# Reading a nanobody interface with a bacterial UPF0033 protein

The target was a bacterial UPF0033 domain-containing protein, and the binder was a nanobody (VHH) of 120 residues. All structures and binding outcomes here were computational estimates, and none was measured.

Target sequence: MLQKVDARGVSCPLPVVMTKKAIENTKGEIEVLVDNATARENIIRLVKNLGLSAKVTNVDDEYIIHISR

Starting nanobody: QWQLVESGGGLVQAGGSLRLSCTASGFTLSDYDNAWYRQTAGNEREWVAFIFRDGMTFYAKSVKGRFTISRDNAKNTVYLQMNSLKPEDTAVYYCATVKLLSVTGFKIHWGQGTPVTVSS

The two are predicted to dock like this:
């Protein structure tokens, strides 16, 4: 089960807040879409602190962050 | 009634340090996520630092490595330690508590603000 979180156009710190909430509400994998490097870095650090795995794909000026257990 | 009261602001020379405090009343601060924002005249409030209720911390790029957010649950107080201050850090600093209303919605409870001026 994949939950998608679209956090493009959302000012910091909300992308990491939304991601953490999604992680808490689902047991499946999560795909987060962000449009800036600060949000990407914050989400990567969140995922690492939670002991989860993140895979980042860069598409044009956006990032897709796939989070898995 | 929920109140957030900031203190510790003032005038400081560039390179100096200040510690801001934000004491909550009417609720338990550690039940929520907390943040510091700042605002200059004519601009929107800018996020500075965030602490989740579980203690994880995050910072704006412009302050990372210089500012530290922390919380003292026994005193119901959140702090912002500001080191290596620059003139561009001059702003009114606001304590904030983030209350999630739904999966996608939230409400921010603001303090009154404490002014910080960094002179060159």
């Amino acid at each position: 089960m994949l939950q998608k979180v679209d956090a493009r156009g959302v000012s910091c710190p909300l992308p990491v807040v939304m991601t953490k909430k999604a992680i808490e509400n689902t047991k499946g994998e999560i795909e987060v879409l962000v449009d800036n490097a600060t949000a990407r870095e914050n989400i990567i650090r969140l995922v690492k602190n939670l002991g989860l795995s993140a895979k980042v794909t860069n598409v044009d000026d956006e990032y897709i962050i796939h989070i898995s257990r | 009634q929920w109140q957030l009261v900031e203190s510790g602001g003032g005038l400081v020379q560039a390179g100096g340090s200040l510690r801001l405090s934000c004491t909550a009343s009417g609720f338990t601060l550690s039940d929520y996520d907390n943040a510091w924002y700042r605002q200059t005249a004519g601009n929107e409030r800018e996020w500075v630092a965030f602490i989740f209720r579980d203690g994880m911390t995050f910072y704006a790029k412009s302050v990372k490595g210089r500012f530290t957010i922390s919380r003292d649950n026994a005193k119901n107080t959140v702090y912002l330690q500001m080191n290596s201050l620059k003139p561009e850090d001059t702003a009114v600093y606001y304590c904030a508590t983030v209350k999630l209303l739904s999966v996608t919605g939230f409400k921010i409870h603001w303090g009154q603000g404490t002014p910080v001026t960094v002179s060159s």

Residues are numbered sequentially along each chain, without an antibody numbering scheme. The site on the target was mostly helical. One stretch ran from Leu14 to Asn25 and mixed hydrophobic residues (Leu14, Val16, Val17, Met18, Ala22) with Lys20 and Lys21. Another supplied Asn42, Arg45, Leu46 and Asn49. Cys12 and Pro13 lay in a loop, and Gln3 and Val5 in a strand.

In the starting nanobody, framework Trp47 covered that target loop, while Phe50, Phe52, Met56 and Phe58 of CDR2 lay against the helices. In CDR3, Leu100 met target Lys21 and Phe106 met target Leu14. Each mutant was made from the best nanobody so far, called the template, and compared with it.

## 1. G105R

G105R, in CDR3, was expected to enhance affinity. Neither the glycine nor the arginine made a lasting contact with the target, but nearby binder Val103 gained contacts with target Lys21 and Ala22. Replacing a flexible glycine may have favored a loop shape that brought Val103 to the surface. Arg105 was carried forward.

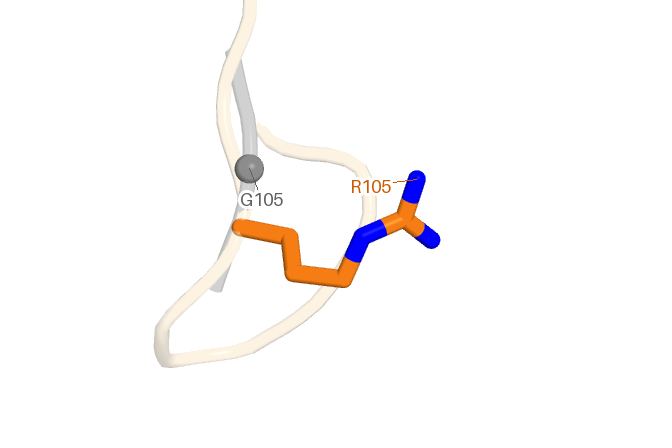
G105R, with no target residue near enough to draw; in the close-ups, the old side chain is gray, the new one orange and target residues blue. Here and below, any dashes link polar atoms that lie close in one sampled model; only those that persist from model to model count as bonds in the text.

## 2. D33Y and F58Y

Combining D33Y in CDR1 with F58Y in CDR2 made the nanobody far less likely to bind, by the model. In the template, Asp33 had only grazed target Val17, whereas Phe58 had nestled among target Val16, Asn42, Arg45 and Leu46. The mutant could not be placed reliably on the target, so there were no new contacts to interpret. Neither mutation could be blamed alone, and both were dropped.

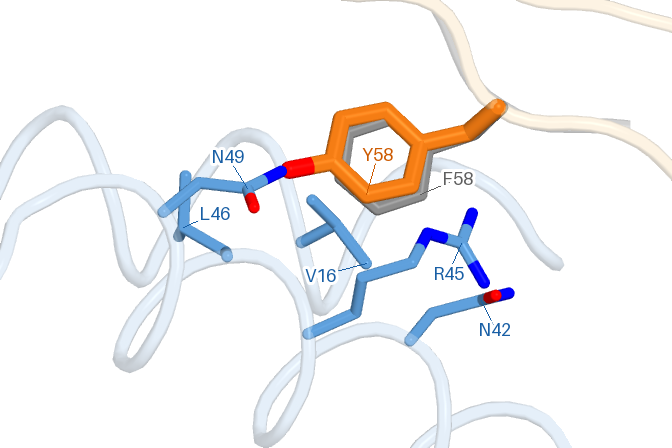
F58Y, with target Val16, Asn42, Arg45, Leu46 and Asn49.

## 3. D33F

With D33F alone, predicted binding was greatly reduced. The phenylalanine made fuller contact with target Val17 than the aspartate had, but binder Val103 lost its hold on target Val5, Lys21 and Ala22. A bulky ring in CDR1 may have displaced CDR3, which would also fit the earlier mutant containing Tyr33. A local gain thus came with a loss elsewhere, and Asp33 stayed.

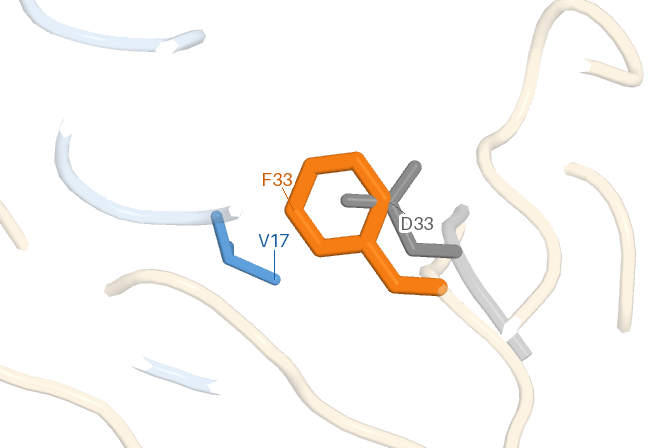
D33F, beside target Val17.

## 4. T57W

The CDR2 mutant T57W ranked lower than the template and was discarded. Position 57 kept its hydrogen bond to target Arg45, as a bond made through the backbone can when the side chain changes. However, binder Phe52 lost contact with target Val16, and binder Arg53 came close to the similarly charged target Lys21. The large indole may have shifted CDR2 into a poorer fit.

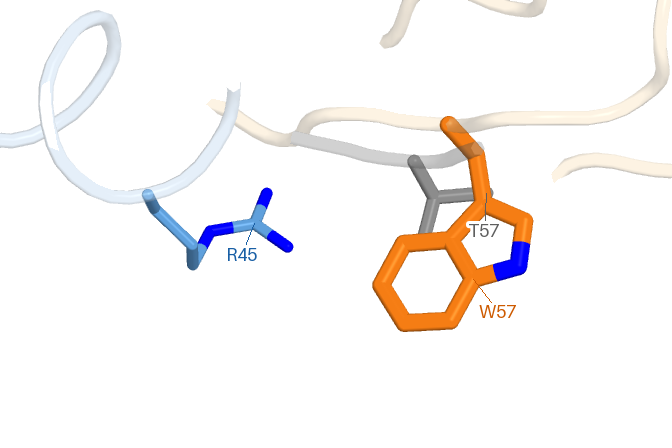
T57W, beside target Arg45.

## 5. F106Y

Predicted binding was improved by F106Y in CDR3. Phe106 had rested against target Leu14, and Tyr106 kept that contact while also reaching target Met18. Tyrosine retains the aromatic ring and extends it with a hydroxyl, which may have suited a partly exposed edge of this hydrophobic patch. Tyr106 joined Arg105 in the template.

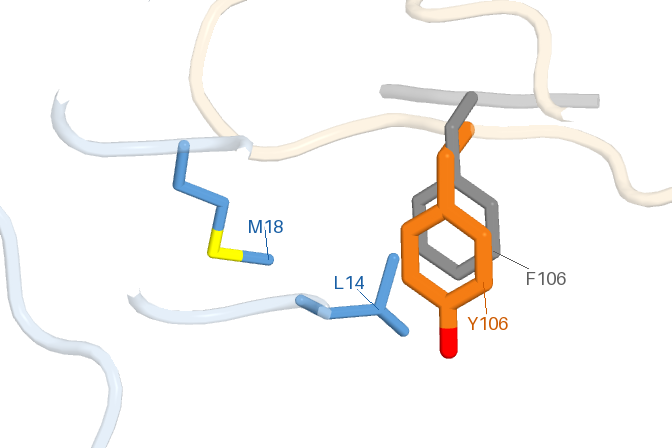
F106Y, with target Leu14 and Met18.

## 6. K99V

K99V, also in CDR3, ranked higher and was kept. Neither side chain had a persistent contact with the target, so the contacts did not explain the gain. A beta-branched valine might have steadied the loop, or removing a positive charge might have eased the approach to a site bearing lysines and arginine.

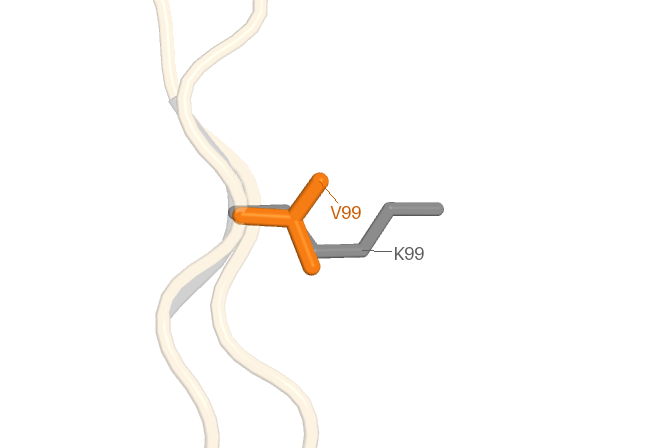
K99V, with no target residue close enough to show.

## 7. V103I

The CDR3 mutation V103I left predicted binding essentially unchanged. Val103 had contacted target Val5, Met18, Lys21 and Ala22, and of these isoleucine retained Val5 and Ala22. A slightly larger branched hydrophobic residue seemed to serve about as well despite its narrower set of contacts. The template kept valine.

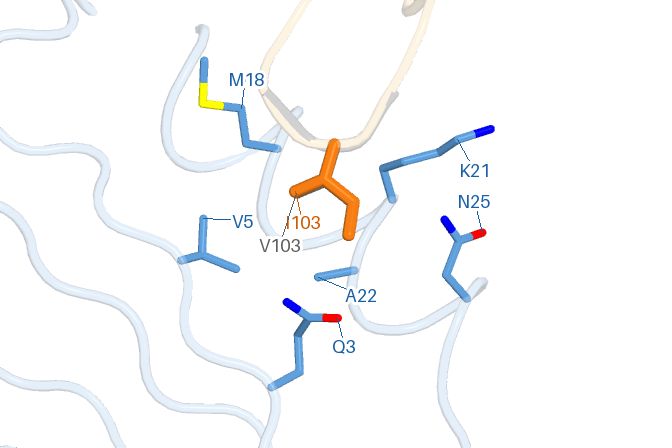
V103I, with target Gln3, Val5, Met18, Lys21, Ala22 and Asn25.

## 8. L29V

With L29V in CDR1, the mutant ranked about level with the template. Neither leucine nor valine engaged the target consistently, and a conservative exchange outside the contact surface apparently mattered little. Leu29 was retained.

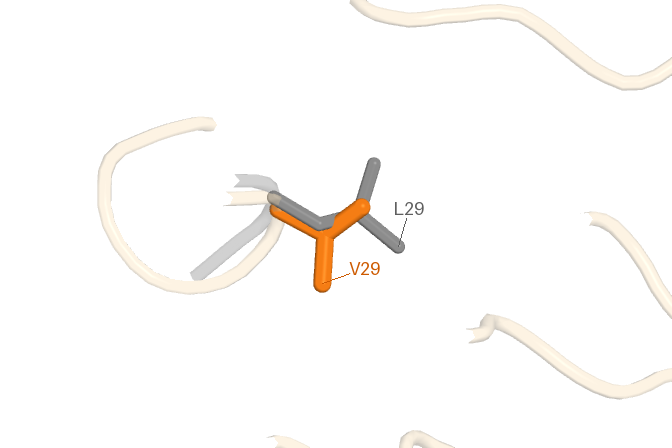
L29V, with no target residue within drawing distance.

## 9. F58M

F58M, in CDR2, was expected to reduce affinity sharply. Methionine still touched target Val16, Asn42 and Arg45 but no longer reached Leu46. The backbone hydrogen bond to target Arg45 passed from binder Thr57 to Tyr59, binder Asp54 approached the similarly charged target Glu24, and binder Val103 lost target Lys21.

These scattered changes suggested that the flat, rigid ring helped seat the whole nanobody in a way that a flexible hydrophobic chain could not. Phe58 stayed.

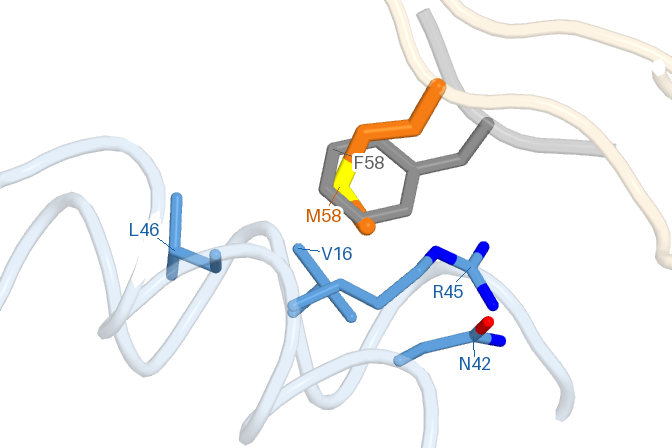
F58M, with target Val16, Asn42, Arg45 and Leu46.

## 10. F52D

The CDR2 mutant F52D was less likely to bind, by the model. Phe52 had lain across target Val16, Val17 and Lys20. Aspartate gave up that packing for a salt bridge to Lys20, while binder Met56 gained contact with target Arg45. Charged groups must shed water to pair, and the new bridge probably did not repay the loss of nonpolar contact with the valines. The mutation was not kept.

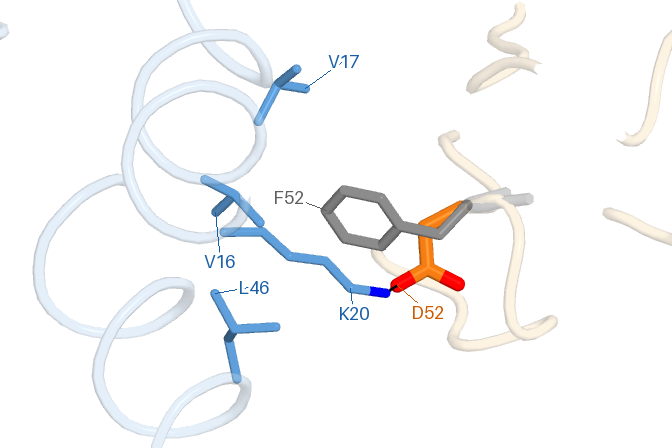
F52D, with target Val16, Val17, Lys20 and Leu46.

## 11. V103A

Predicted binding was reduced by V103A in CDR3. Where valine had fitted against target Val5, Met18, Lys21 and Ala22, alanine only brushed Met18 and Lys21. Binder Tyr106 also lost target Met18. Together with the tolerated isoleucine, this suggested that position 103 needed enough bulk to reach target Val5 and Ala22. Val103 remained.

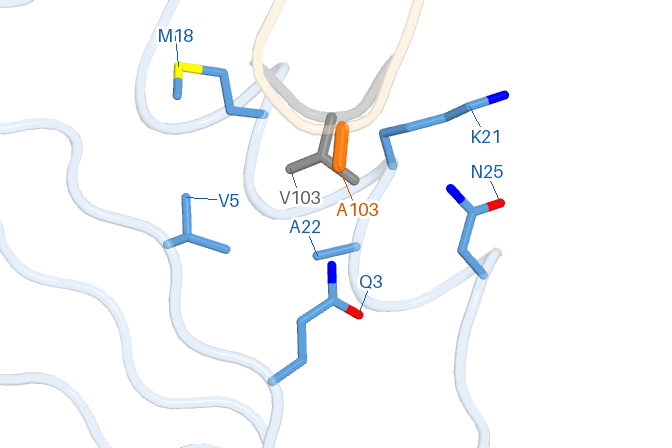
V103A, with target Gln3, Val5, Met18, Lys21, Ala22 and Asn25.

## 12. T104S and Y106F

The CDR3 pair T104S and Y106F ranked lower, and neither mutation was kept. Position 104 made only glancing contact with target Met18, whether as threonine or serine. Restoring Phe106 preserved contact with target Leu14 but gave up Met18. Since this reversed the gain of mutant 5, the loss of tyrosine was the likelier cause, although serine could have contributed.

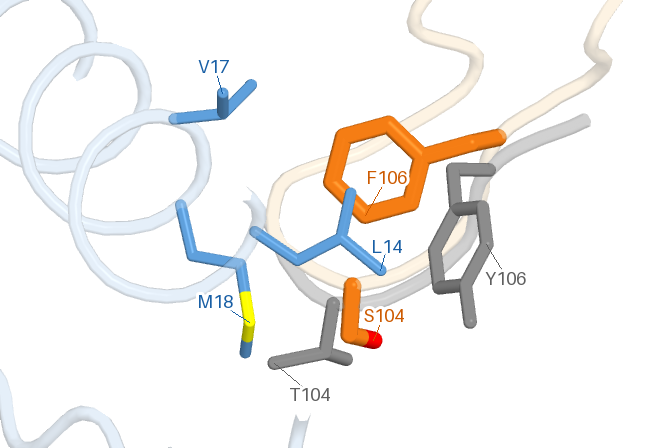
Y106F and T104S, with target Leu14, Val17 and Met18.

## 13. N34M

N34M, in CDR1, was expected to reduce affinity. Position 34 had no stable contact with the target before or after, yet the CDR3 contacts changed. Binder Leu100 gained target Met18 as binder Tyr106 lost it, and binder Val103 lost target Lys21. The longer side chain may have altered how CDR3 was supported, but the contacts gave no direct explanation. The template kept Asn34.

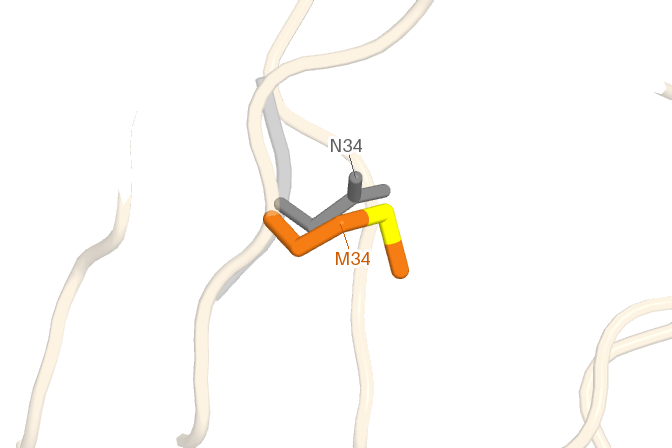
N34M, with no target residue near enough to appear.

## 14. V103Y and Y106A

When V103Y and Y106A were combined in CDR3, predicted binding was greatly reduced. Tyr103 kept contact with target Lys21 and formed a hydrogen bond to Asn25, but lost Val5, Met18 and Ala22. Ala106 scarcely reached target Leu14, where tyrosine had covered both Leu14 and Met18. The hydrogen bond apparently could not offset so much lost packing. The share of each mutation was unknown, and both were discarded.

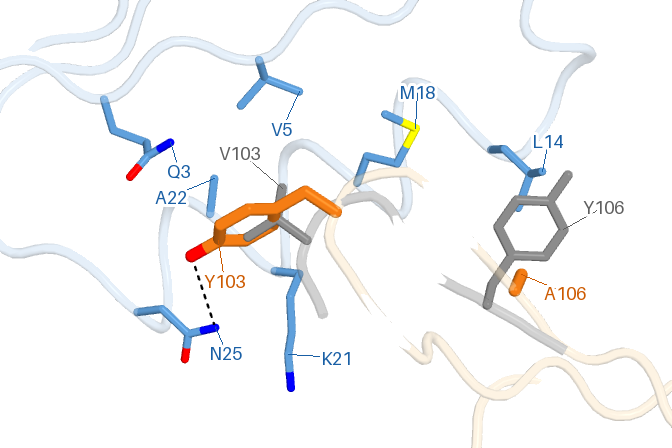
V103Y and Y106A, with target Gln3, Val5, Leu14, Met18, Lys21, Ala22 and Asn25.

## 15. D54A and L101P

Combining D54A in CDR2 with L101P in CDR3 made the nanobody more likely to bind, by the model. Ala54 lost the aspartate's salt bridge to target Lys20 and made no lasting contact in its place. Pro101 lightly touched target Lys21, whereas Leu101 had not engaged the target steadily.

Packing was also redistributed. Target Leu46 passed from binder Phe58 to Phe52, target Met18 passed from binder Tyr106 to Leu100, and binder Met56 gained target Arg45. Proline may have stiffened CDR3, and alanine may have let CDR2 settle differently, but neither mutation was tested alone. Both entered the template.

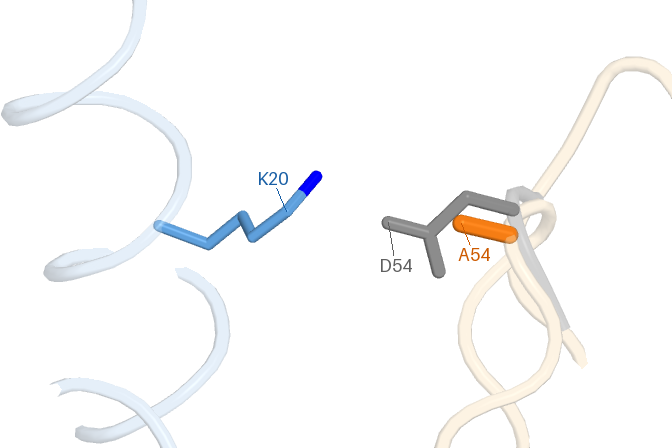
D54A, beside target Lys20.

## 16. F58R

The CDR2 mutant F58R ranked far lower than the new template. Phe58 had sat against target Val16, Asn42 and Arg45, and with arginine there the model found no dependable bound arrangement. A positive charge beside target Arg45, together with the loss of the ring, was a plausible cause. Phe58 was retained.

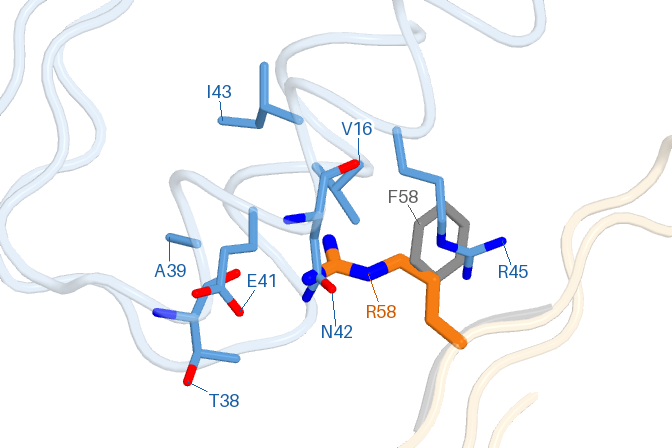
F58R laid onto the earlier design's pose, with target Val16, Thr38, Ala39, Glu41, Asn42, Ile43 and Arg45.

## 17. F52W

F52W, in CDR2, was expected to reduce affinity by a large margin. In this template Phe52 contacted target Val16, Val17, Lys20 and Leu46. Tryptophan kept Lys20 and Leu46 but lost the valines. Being aromatic was evidently insufficient, perhaps because the larger indole could not sit as closely against the helix. The template was unchanged.

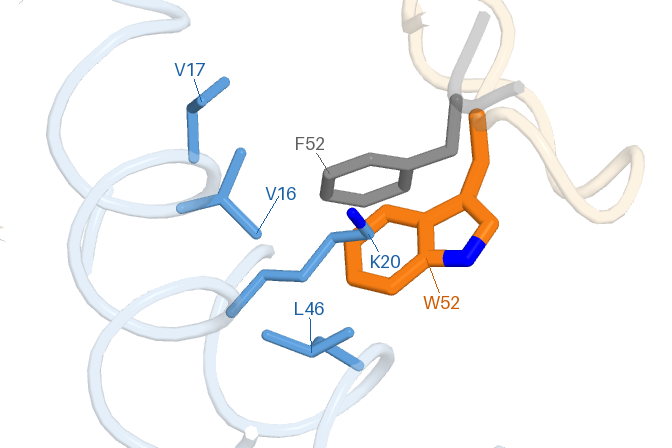
F52W, with target Val16, Val17, Lys20 and Leu46.

## 18. F52Q

With F52Q at the same position, predicted binding was greatly reduced. Glutamine only skimmed target Val16, Lys20 and Leu46, and the contact with Val17 was gone. Aspartate, tryptophan and glutamine had all given up close packing against target Val16 and Val17, which pointed to that packing as the main contribution of Phe52. The phenylalanine stayed.

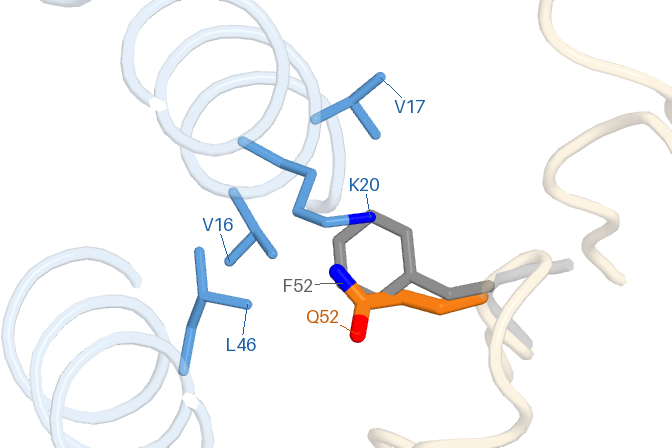
F52Q, with target Val16, Val17, Lys20 and Leu46.

## The final design and what the predictions favored

The best design was mutant 15, which carried D54A, K99V, L101P, G105R and F106Y. It ranked far higher than the starting nanobody, and its interface was predicted with confidence.

Final nanobody: QWQLVESGGGLVQAGGSLRLSCTASGFTLSDYDNAWYRQTAGNEREWVAFIFRAGMTFYAKSVKGRFTISRDNAKNTVYLQMNSLKPEDTAVYYCATVVLPSVTRYKIHWGQGTPVTVSS

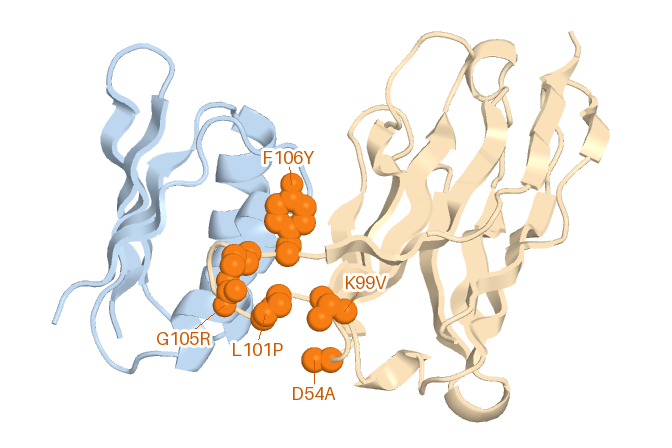
The whole final complex, with the target pale blue, the binder pale orange and the side chains that differ from the start as orange spheres.

The predictions favored a closely fitted, largely hydrophobic binder surface. In CDR2 they preferred phenylalanine at position 52, over target Val16, Val17, Lys20 and Leu46, and at position 58, against target Val16, Asn42 and Arg45. Around these, binder Trp47 covered target Cys12 and Pro13, binder Phe50 covered target Pro13 and Val17, and binder Met56 met target Arg45, Leu46 and Asn49, although these binder positions were never varied. The backbone of binder Thr57 added a hydrogen bond to target Arg45.

In CDR3, the model favored valine or isoleucine at position 103, reaching target Val5 and Ala22, and tyrosine at 106 beside target Leu14. Binder Leu100 lay against target Val17 and Met18 and made a backbone hydrogen bond to Lys21. Binder Val99, Arg105 and the pair Ala54 and Pro101 were also favored despite little direct contact, possibly through their effects on loop shape.

The changes to avoid, by these predictions, were replacing binder Phe52 or Phe58, shrinking position 103 to alanine, and introducing an aromatic ring at 33, methionine at 34 or tryptophan at 57. Mutants that gained a salt bridge or hydrogen bond at the expense of hydrophobic packing consistently ranked lower.